# Nanobody mutants against a gelsolin-like domain

The target is a gelsolin-like domain-containing protein from a Thorarchaeota archaeon.

Target sequence: MARGFELLEDGTHPAVEVKKESLQSTKVFCVVDNSTHSVYLWKGSQSGMRKQLAGALAATEIRLECGERFKVQAIDQGEEPPGFLSLFEVETV

Starting nanobody, numbered sequentially rather than by an antibody scheme: QVQLQESGGGLVQAGDSLRLSCTTSGSLSSIDVMGWFRQAPGEEREFGASISRGGSTYYADSVKGRFTISRDNAKNTVYLQMNSLKAEDTAVYYCAAVKIDPARGNELSLYWGQGTQVTVSS

Structure prediction before any mutation:
């Protein structure tokens, strides 16, 4: 699981632990990856413009808190890059 | 890099109308979402309205029916028509642009204008 934020319709973005099963079509999440200096904005394929724009705003605020070297990367459901997916891998060794 | 310049703010009376303009330094057609936000003294910046590259619009409940967002790609300008203004609409209004670059891993950039003051006297 990964540390992140869920974007709610009321404009709030509470901190949550994001699991692979959390990534539901109607939801929007921000996930921070310090190792790549990335703030991922994951957008469910059935999420509305309200959540997606709230997500973009929150992701940029989170980026500023993390530092100027961080970059926000938008992710559409079903097009997740390997670097994002690796955040949810469980080490079994 | 996108630069945004707002204009059209001012002091008006309750019930009046104003139109704000936001001009982009580059092609407006290359910007994924344009929006207007506002910030009253002592408050956090609040979403007002947005318009996508394809023309889909969205409004906060507090302004729905009174404000209209529109775009003119030929002039690289987004407008906010504000009708039936109220004292609670008093704020600095900021234009925002969201650009997503597919060639850079869908890097999302958010750009802000400097803001324009709107003051509505009761």
């Amino acid at each position: 699981m990964a540390r992140g934020f869920e974007l709610l319709e009321d404009g709030t973005h509470p901190a949550v632990e994001v699991k692979k099963e959390s990534l539901q079509s109607t939801k929007v999440f921000c996930v921070v990856d310090n190792s790549t200096h990335s703030v991922y904005l994951w957008k469910g394929s059935q999420s509305g413009m309200r959540k997606q724009l709230a997500g973009a705003l929150a992701a940029t605020e989170i980026r500023l808190e993390c530092g100027e070297r961080f970059k926000v990367q938008a992710i559409d459901q079903g097009e997740e890059p390997p670097g994002f997916l690796s955040l949810f891998e469980v080490e079994t060794v | 890099q996108v630069q945004l310049q707002e204009s059209g703010g001012g002091l008006v009376q309750a019930g009046d109308s104003l139109r704000l303009s936001c001009t982009t330094s580059g092609s407006l057609s290359s910007i994924d979402v344009m929006g207007w936000f506002r910030q009253a003294p002592g408050e956090e910046r609040e979403f007002g309205a947005s318009i996508s590259r394809g023309g889909s619009t969205y409004y906060a409940d507090s302004v729905k029916g009174r404000f209209t967002i529109s775009r003119d790609n030929a002039k690289n300008t987004v407008y906010l028509q504000m009708n039936s203004l109220k004292a609670e609409d008093t704020a600095v209004y900021y234009c925002a642009a969201v650009k997503i670059d597919p060639a850079r891993g869908n890097e999302l950039s958010l750009y802000w204008g400097q803001g324009t003051q709107v003051t509505v006297s009761s």

Every structure here is computed, and every binding outcome is inferred from those structures rather than measured.

## CDR3 against the target's helix and strand

Q: The starting nanobody is the first baseline. Its L110, in CDR3, rests against target L57 and T60. What verdict would you give L to Q at position 110?

A: Unfavourable; predicted binding drops sharply. The mutant cannot be placed reliably on the target. A polar amide is probably a poor substitute for leucine on this largely nonpolar stretch of helix.

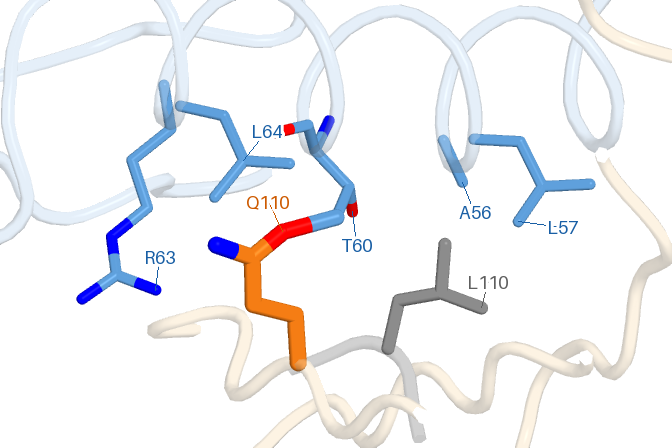
L to Q at position 110 near target A56, L57, T60, R63 and L64, with the old side chain gray, the new one orange and target residues blue. Dashes in these pictures mark polar contacts in a single prediction; only those that persist from model to model count as bonds in the text.

Q: Binder L108 touches target A56 and V72, and its backbone hydrogen-bonds to that of V72. How would you characterise the effect of L to I at position 108?

A: Unfavourable: predicted binding suffers, and no dependable bound arrangement emerges. Isoleucine is just as greasy but branches closer to the backbone, which suggests that shape matters here. L108 stays.

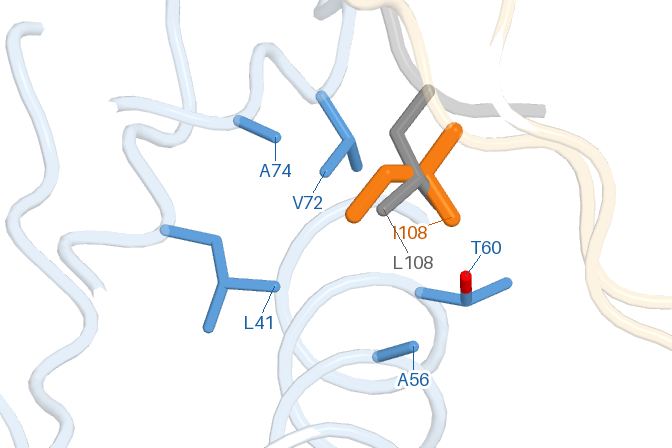
L to I at position 108 among target L41, A56, T60, V72 and A74.

## CDR1, CDR2 and the base of CDR3

Q: Binder M34, in CDR1, has no lasting contact with the target. Would you expect M to V at position 34 to loosen the binder's hold?

A: No, the modelled hold tightens, and this mutant becomes the baseline. V34 makes no lasting contact either, so the contacts do not explain the gain. It may act indirectly by supporting the loop.

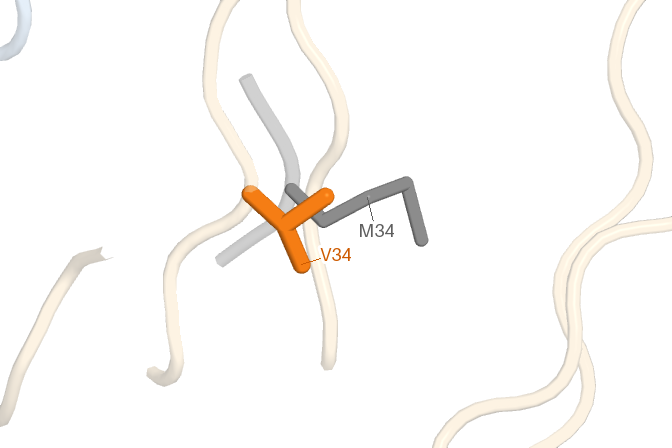
M to V at position 34, with no target residue close enough to draw.

Q: Binder T57, in CDR2, grazes target M49. How does T to S at position 57 alter the interaction?

A: It leaves the predicted interaction essentially unaltered. S57 has no consistent target contact, and binder V33 loses its packing against target L53. Threonine's extra methyl group seems to matter little, and the baseline keeps T57.

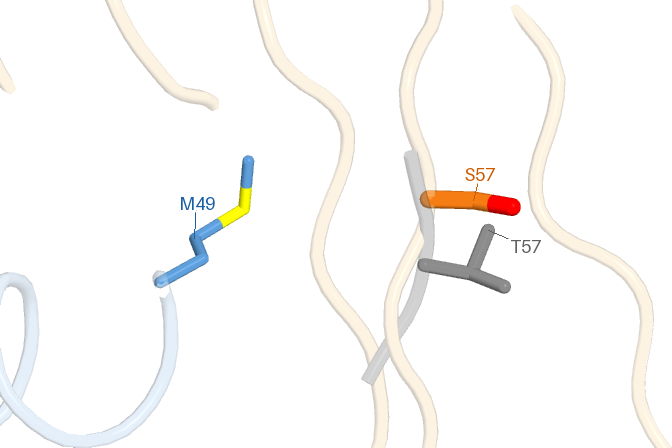
T to S at position 57 beside target M49.

Q: Binder V98, in CDR3, lightly brushes target L53 and A56. Does V to K at position 98 do anything to binding at all?

A: Yes, it greatly weakens predicted binding, and the mutant's placement becomes uncertain. A long, charged side chain is probably hard to accommodate beside these nonpolar residues.

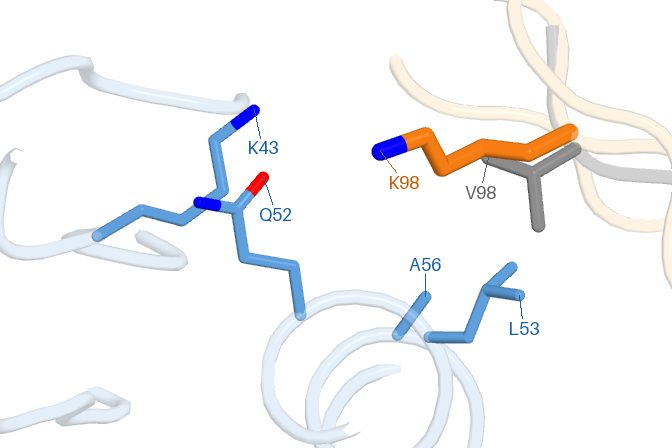
V to K at position 98 near target K43, Q52, L53 and A56.

Q: Binder S52, in CDR2, only just reaches target M49. What verdict would you give S to F at position 52?

A: Unfavourable; computed binding falls steeply, with no trustworthy complex to inspect. Phenylalanine often pairs well with methionine, but the space that holds this serine may be too small for a ring.

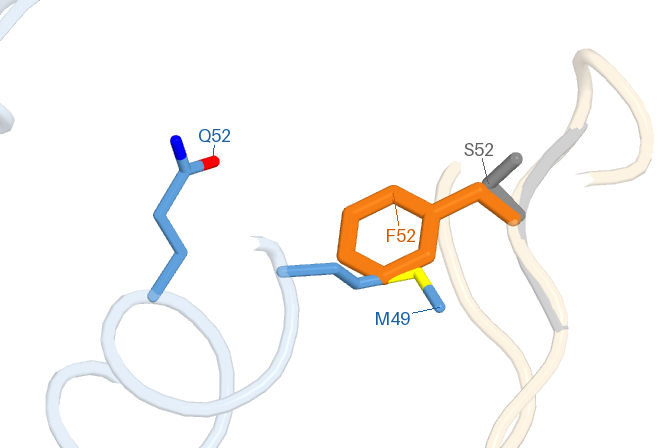
S to F at position 52, laid onto the baseline's pose, near target M49 and Q52.

## CDR3 along the target's strand

Q: Binder L108 sits against target A56 and V72 and pairs with the V72 backbone. How would you characterise the effect of L to M at position 108?

A: Unfavourable: predicted binding suffers badly, and the new contacts cannot be assigned with confidence. Methionine is hydrophobic but unbranched and flexible, so it may fill the space between helix and strand less snugly.

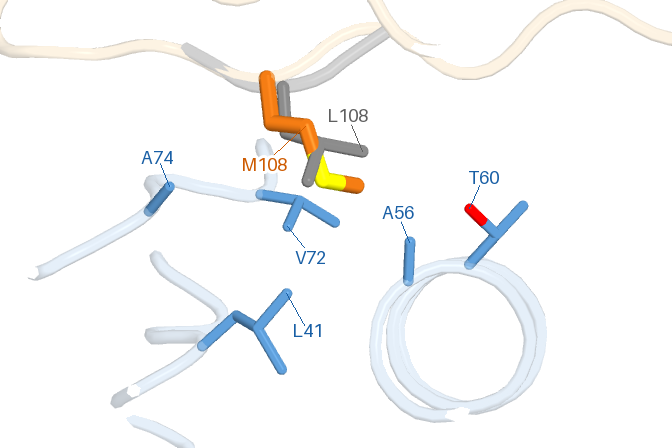
L to M at position 108 among target L41, A56, T60, V72 and A74.

Q: The baseline still has L108 against target A56 and V72. Would you expect L to W at position 108 to loosen its hold?

A: Yes, the modelled hold loosens greatly, and the mutant finds no convincing fit. The indole ring is probably too bulky. With three hydrophobic replacements all faring worse, the site appears to select for leucine's particular shape.

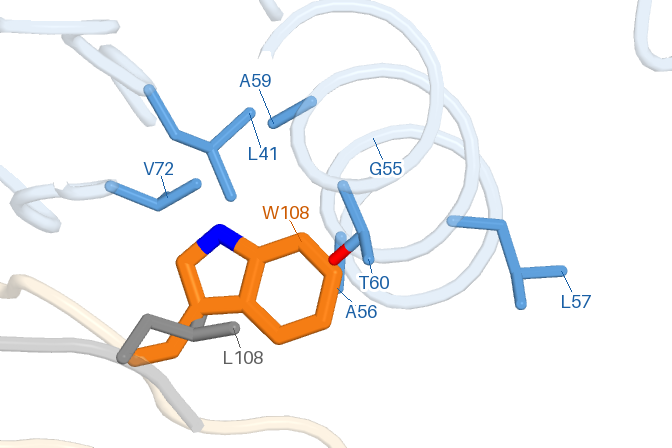
L to W at position 108, laid onto the baseline's pose, with target residues including L41, A56, T60 and V72.

Q: Binder I100 leans on target A74. How does I to N at position 100 alter the interaction?

A: The predicted interaction is severely diminished, and the bound geometry is unclear. Asparagine is similar in size but polar, so it probably cannot replace the hydrophobic cover that isoleucine gives alanine's methyl group.

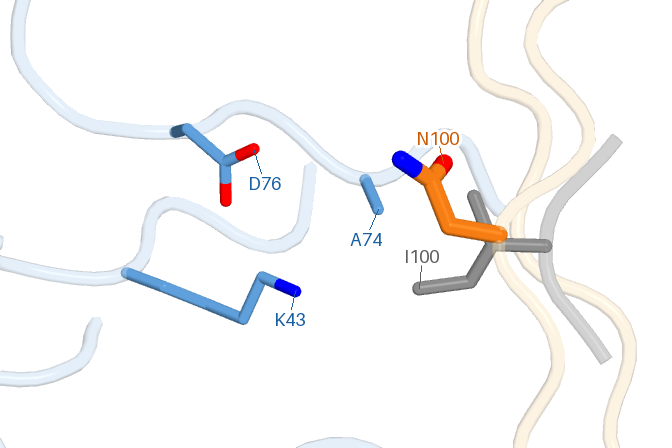
I to N at position 100 near target K43, A74 and D76.

Q: Binder N106 lies against target A74 and hydrogen-bonds to its backbone through both main chain and side chain. Does N to T at position 106 do anything to binding?

A: Yes, predicted binding is much weaker, with no reliable placement. Threonine can form hydrogen bonds, but its shorter, branched side chain may not reach where the amide does.

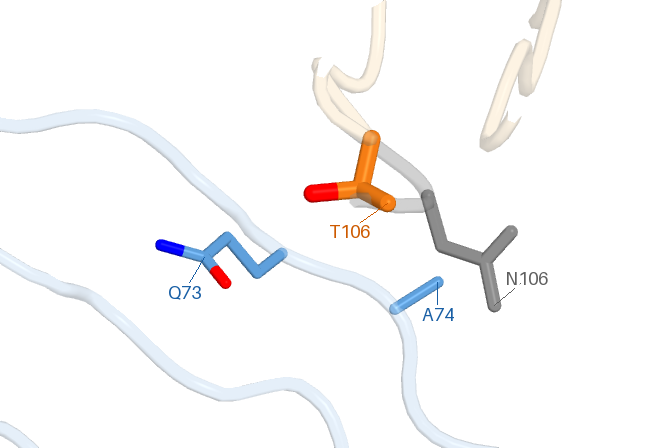
N to T at position 106, laid onto the baseline's pose, beside target Q73 and A74.

Q: The baseline retains N106, with its packing and hydrogen bonds to target A74. What verdict would you give N to F at position 106?

A: Unfavourable; computed binding goes far down, and the complex is poorly defined. A phenyl ring cannot make the side-chain hydrogen bond. Both mutations at this position suggest that asparagine's amide helps fasten CDR3 to the strand.

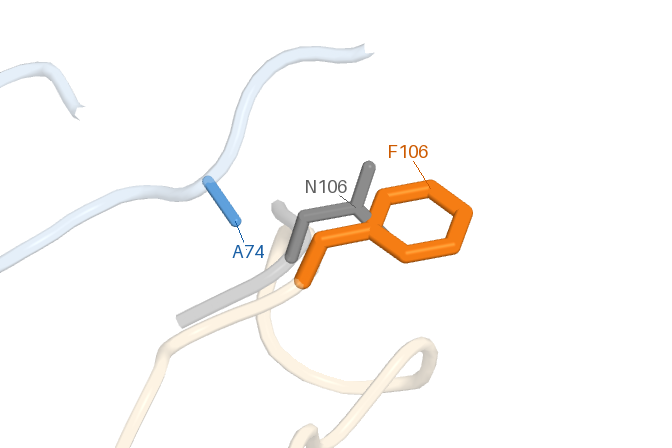
N to F at position 106 beside target A74.

Q: Binder A103 makes no persistent contact with the target. How would you characterise the effect of A to R at position 103?

A: Neutral: predicted binding is about the same. R103 also has no regular partner on the target, so its bulk and charge probably sit in solvent. The mutation is not carried forward.

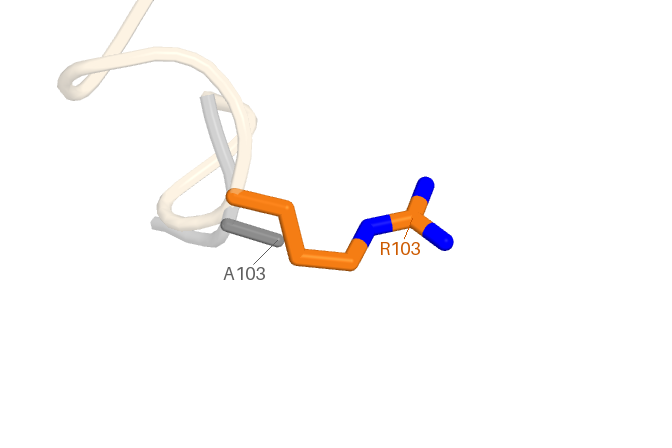
A to R at position 103, with no target residue within drawing range.

Q: In the baseline, E107 lies along target K71 and forms a salt bridge with it. Would you expect E to W at position 107 to loosen the hold?

A: Yes, the predicted hold is far looser, and no clear binding mode remains. Losing the negative partner for that lysine is a likely cause, though tryptophan's bulk may also contribute.

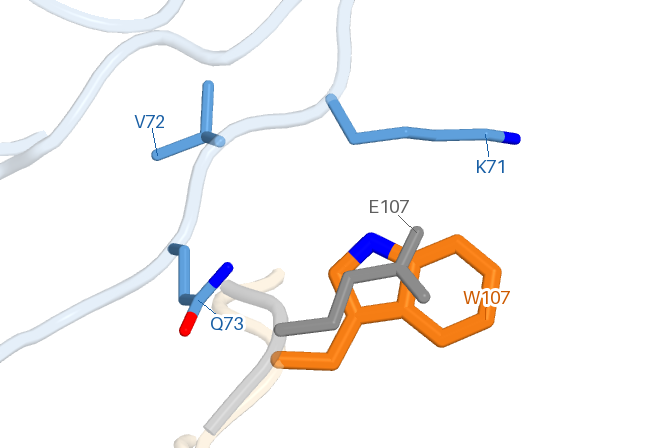
E to W at position 107 near target K71, V72 and Q73.

## Around the target's helical face

Q: Binder S56, in CDR2, makes glancing contact with target M49. How does S to F at position 56 alter the interaction?

A: The predicted interaction is diminished. F56 has no stable contact with the target, so the ring may be left exposed or may disturb a turn that suits a small residue.

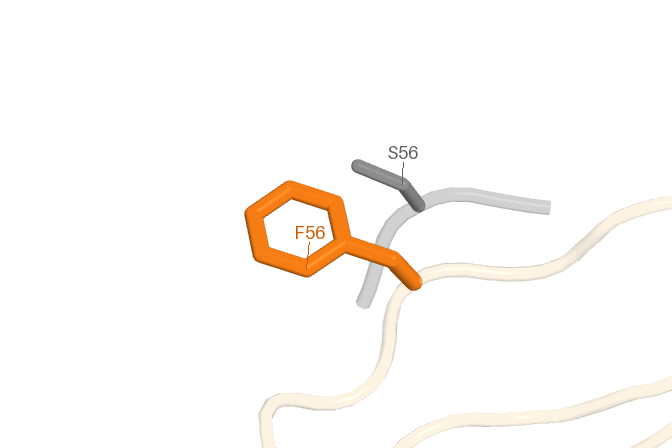
S to F at position 56, with no target residue near enough to show.

Q: Binder V33, in CDR1, nestles against target M49 and L53. Does V to I at position 33 do anything to binding at all?

A: Yes, it greatly strengthens predicted binding, and I33 joins V34 in the baseline. It touches the same target residues as before, so its extra carbon probably fills the space against them more completely.

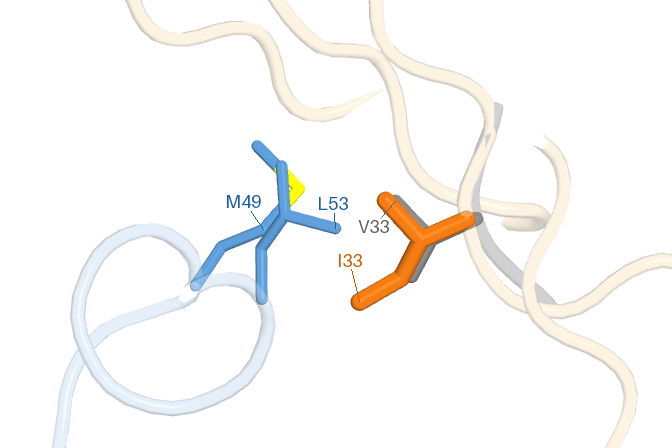
V to I at position 33 beside target M49 and L53.

Q: In this baseline, binder V98 presses against target A56. What verdict would you give V to M at position 98?

A: Unfavourable; predicted binding goes down. M98 still touches target A56, so the contacts alone do not explain the loss. Together with the lysine mutant, this suggests that a compact side chain fits best. V98 stays.

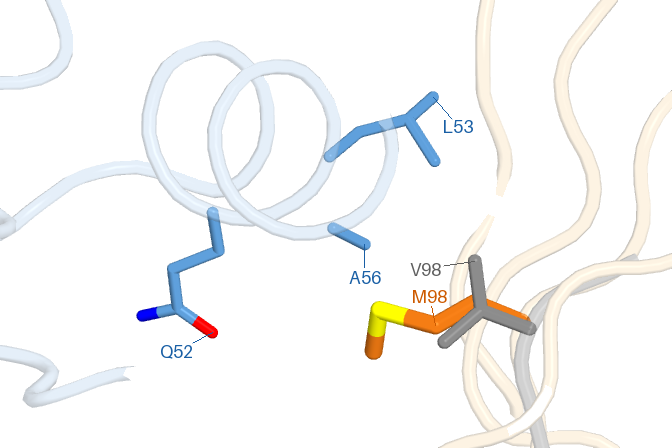
V to M at position 98 near target Q52, L53 and A56.

Q: Binder Y58, in CDR2, rests on target R50. How would you characterise the effect of Y to D at position 58?

A: Favourable: predicted binding improves, and D58 enters the baseline. It keeps the contact with target R50 and adds a salt bridge, while the backbone of binder Y59 gains a hydrogen bond to the same arginine. Elsewhere, binder R104 no longer sits near the like-charged target K71. The new charge pairing is the likeliest reason for the gain.

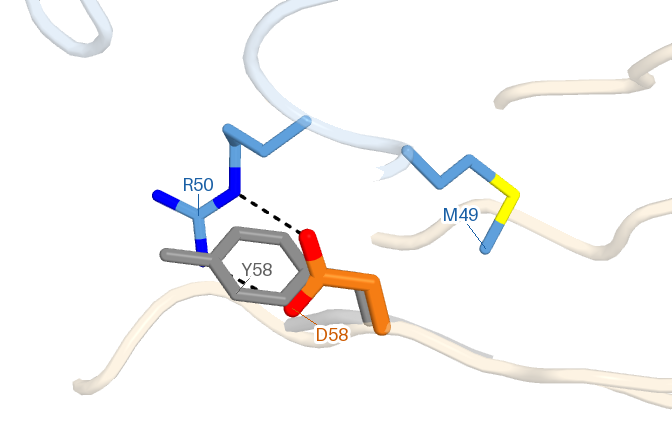
Y to D at position 58 beside target M49 and R50.

Q: Binder S109 lies between the helix-contacting L108 and L110 but has no sustained target contact itself. Would you expect S to F at position 109 to loosen the hold?

A: No, the modelled hold is about unchanged. F109 does not engage the target either and probably points away. Binder N106 loses its side-chain hydrogen bond to target A74, and binder R104 again approaches target K71, with no evident net cost. That hydrogen bond may therefore be only part of asparagine's value. The baseline keeps S109.

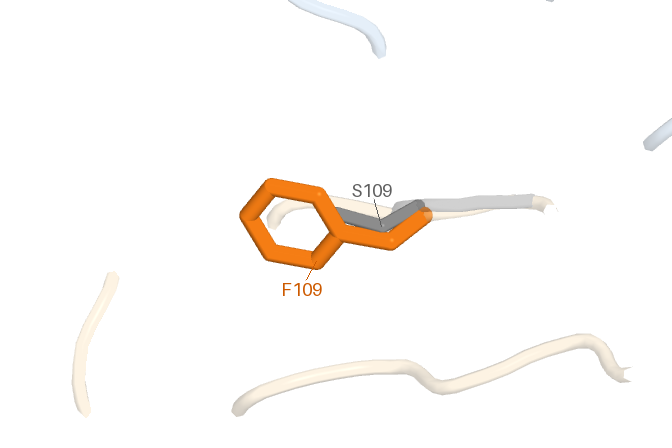
S to F at position 109, with no target residue close enough to appear.

Q: Binder S52 still skims target M49. How does S to D at position 52 alter the interaction?

A: It leaves the predicted interaction much as it is, so S52 stays. D52 settles against target M49 while binder S50 loses its contact there, perhaps an even trade. Since aspartate is tolerated and phenylalanine is not, size seems to be the main limit.

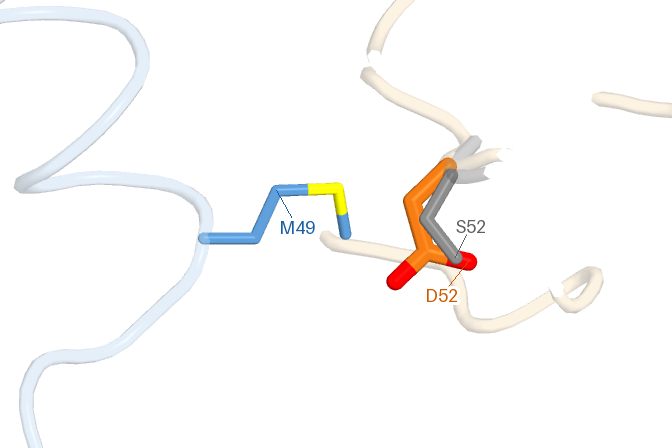
S to D at position 52 beside target M49.

## The whole interface

The best design combines M to V at position 34, V to I at position 33 and Y to D at position 58. It is predicted to bind far better than the start, and its interface is modelled with confidence.

Final sequence: QVQLQESGGGLVQAGDSLRLSCTTSGSLSSIDIVGWFRQAPGEEREFGASISRGGSTDYADSVKGRFTISRDNAKNTVYLQMNSLKAEDTAVYYCAAVKIDPARGNELSLYWGQGTQVTVSS

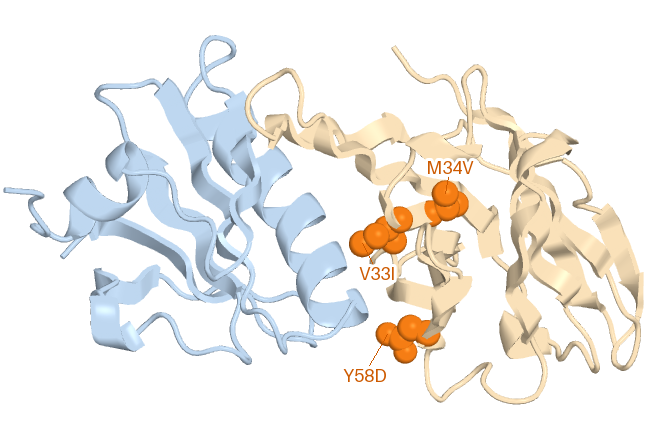
The final complex, with the target pale blue, the binder pale orange and the side chains that differ from the start as orange spheres.

On the target's helix, the predictions favour closely fitted hydrophobic side chains: binder I33 on target M49 and L53, a compact V98 on target A56, and L110 on target L57 and T60. The binder's framework aromatics F37, F47 and W112 cover the same face, although no mutant tests them. Opposite target R50, aspartate is preferred to tyrosine at binder position 58.

Along the target's strand, they favour backbone pairing through binder N106 and L108, with those exact side chains, an acidic E107 opposite target K71, and a nonpolar I100 over target A74. Away from direct contact, valine is preferred to methionine at binder position 34, while positions 103 and 109 accept the larger residues tried without benefit.

The predictions argue against polar replacements at binder positions 98, 100 and 110, longer side chains at 98, and aromatic rings at 52, 56, 106, 107 and 108. Even a conservative mutation needs care, since isoleucine is strongly favoured over valine at position 33 but disfavoured in place of leucine at position 108.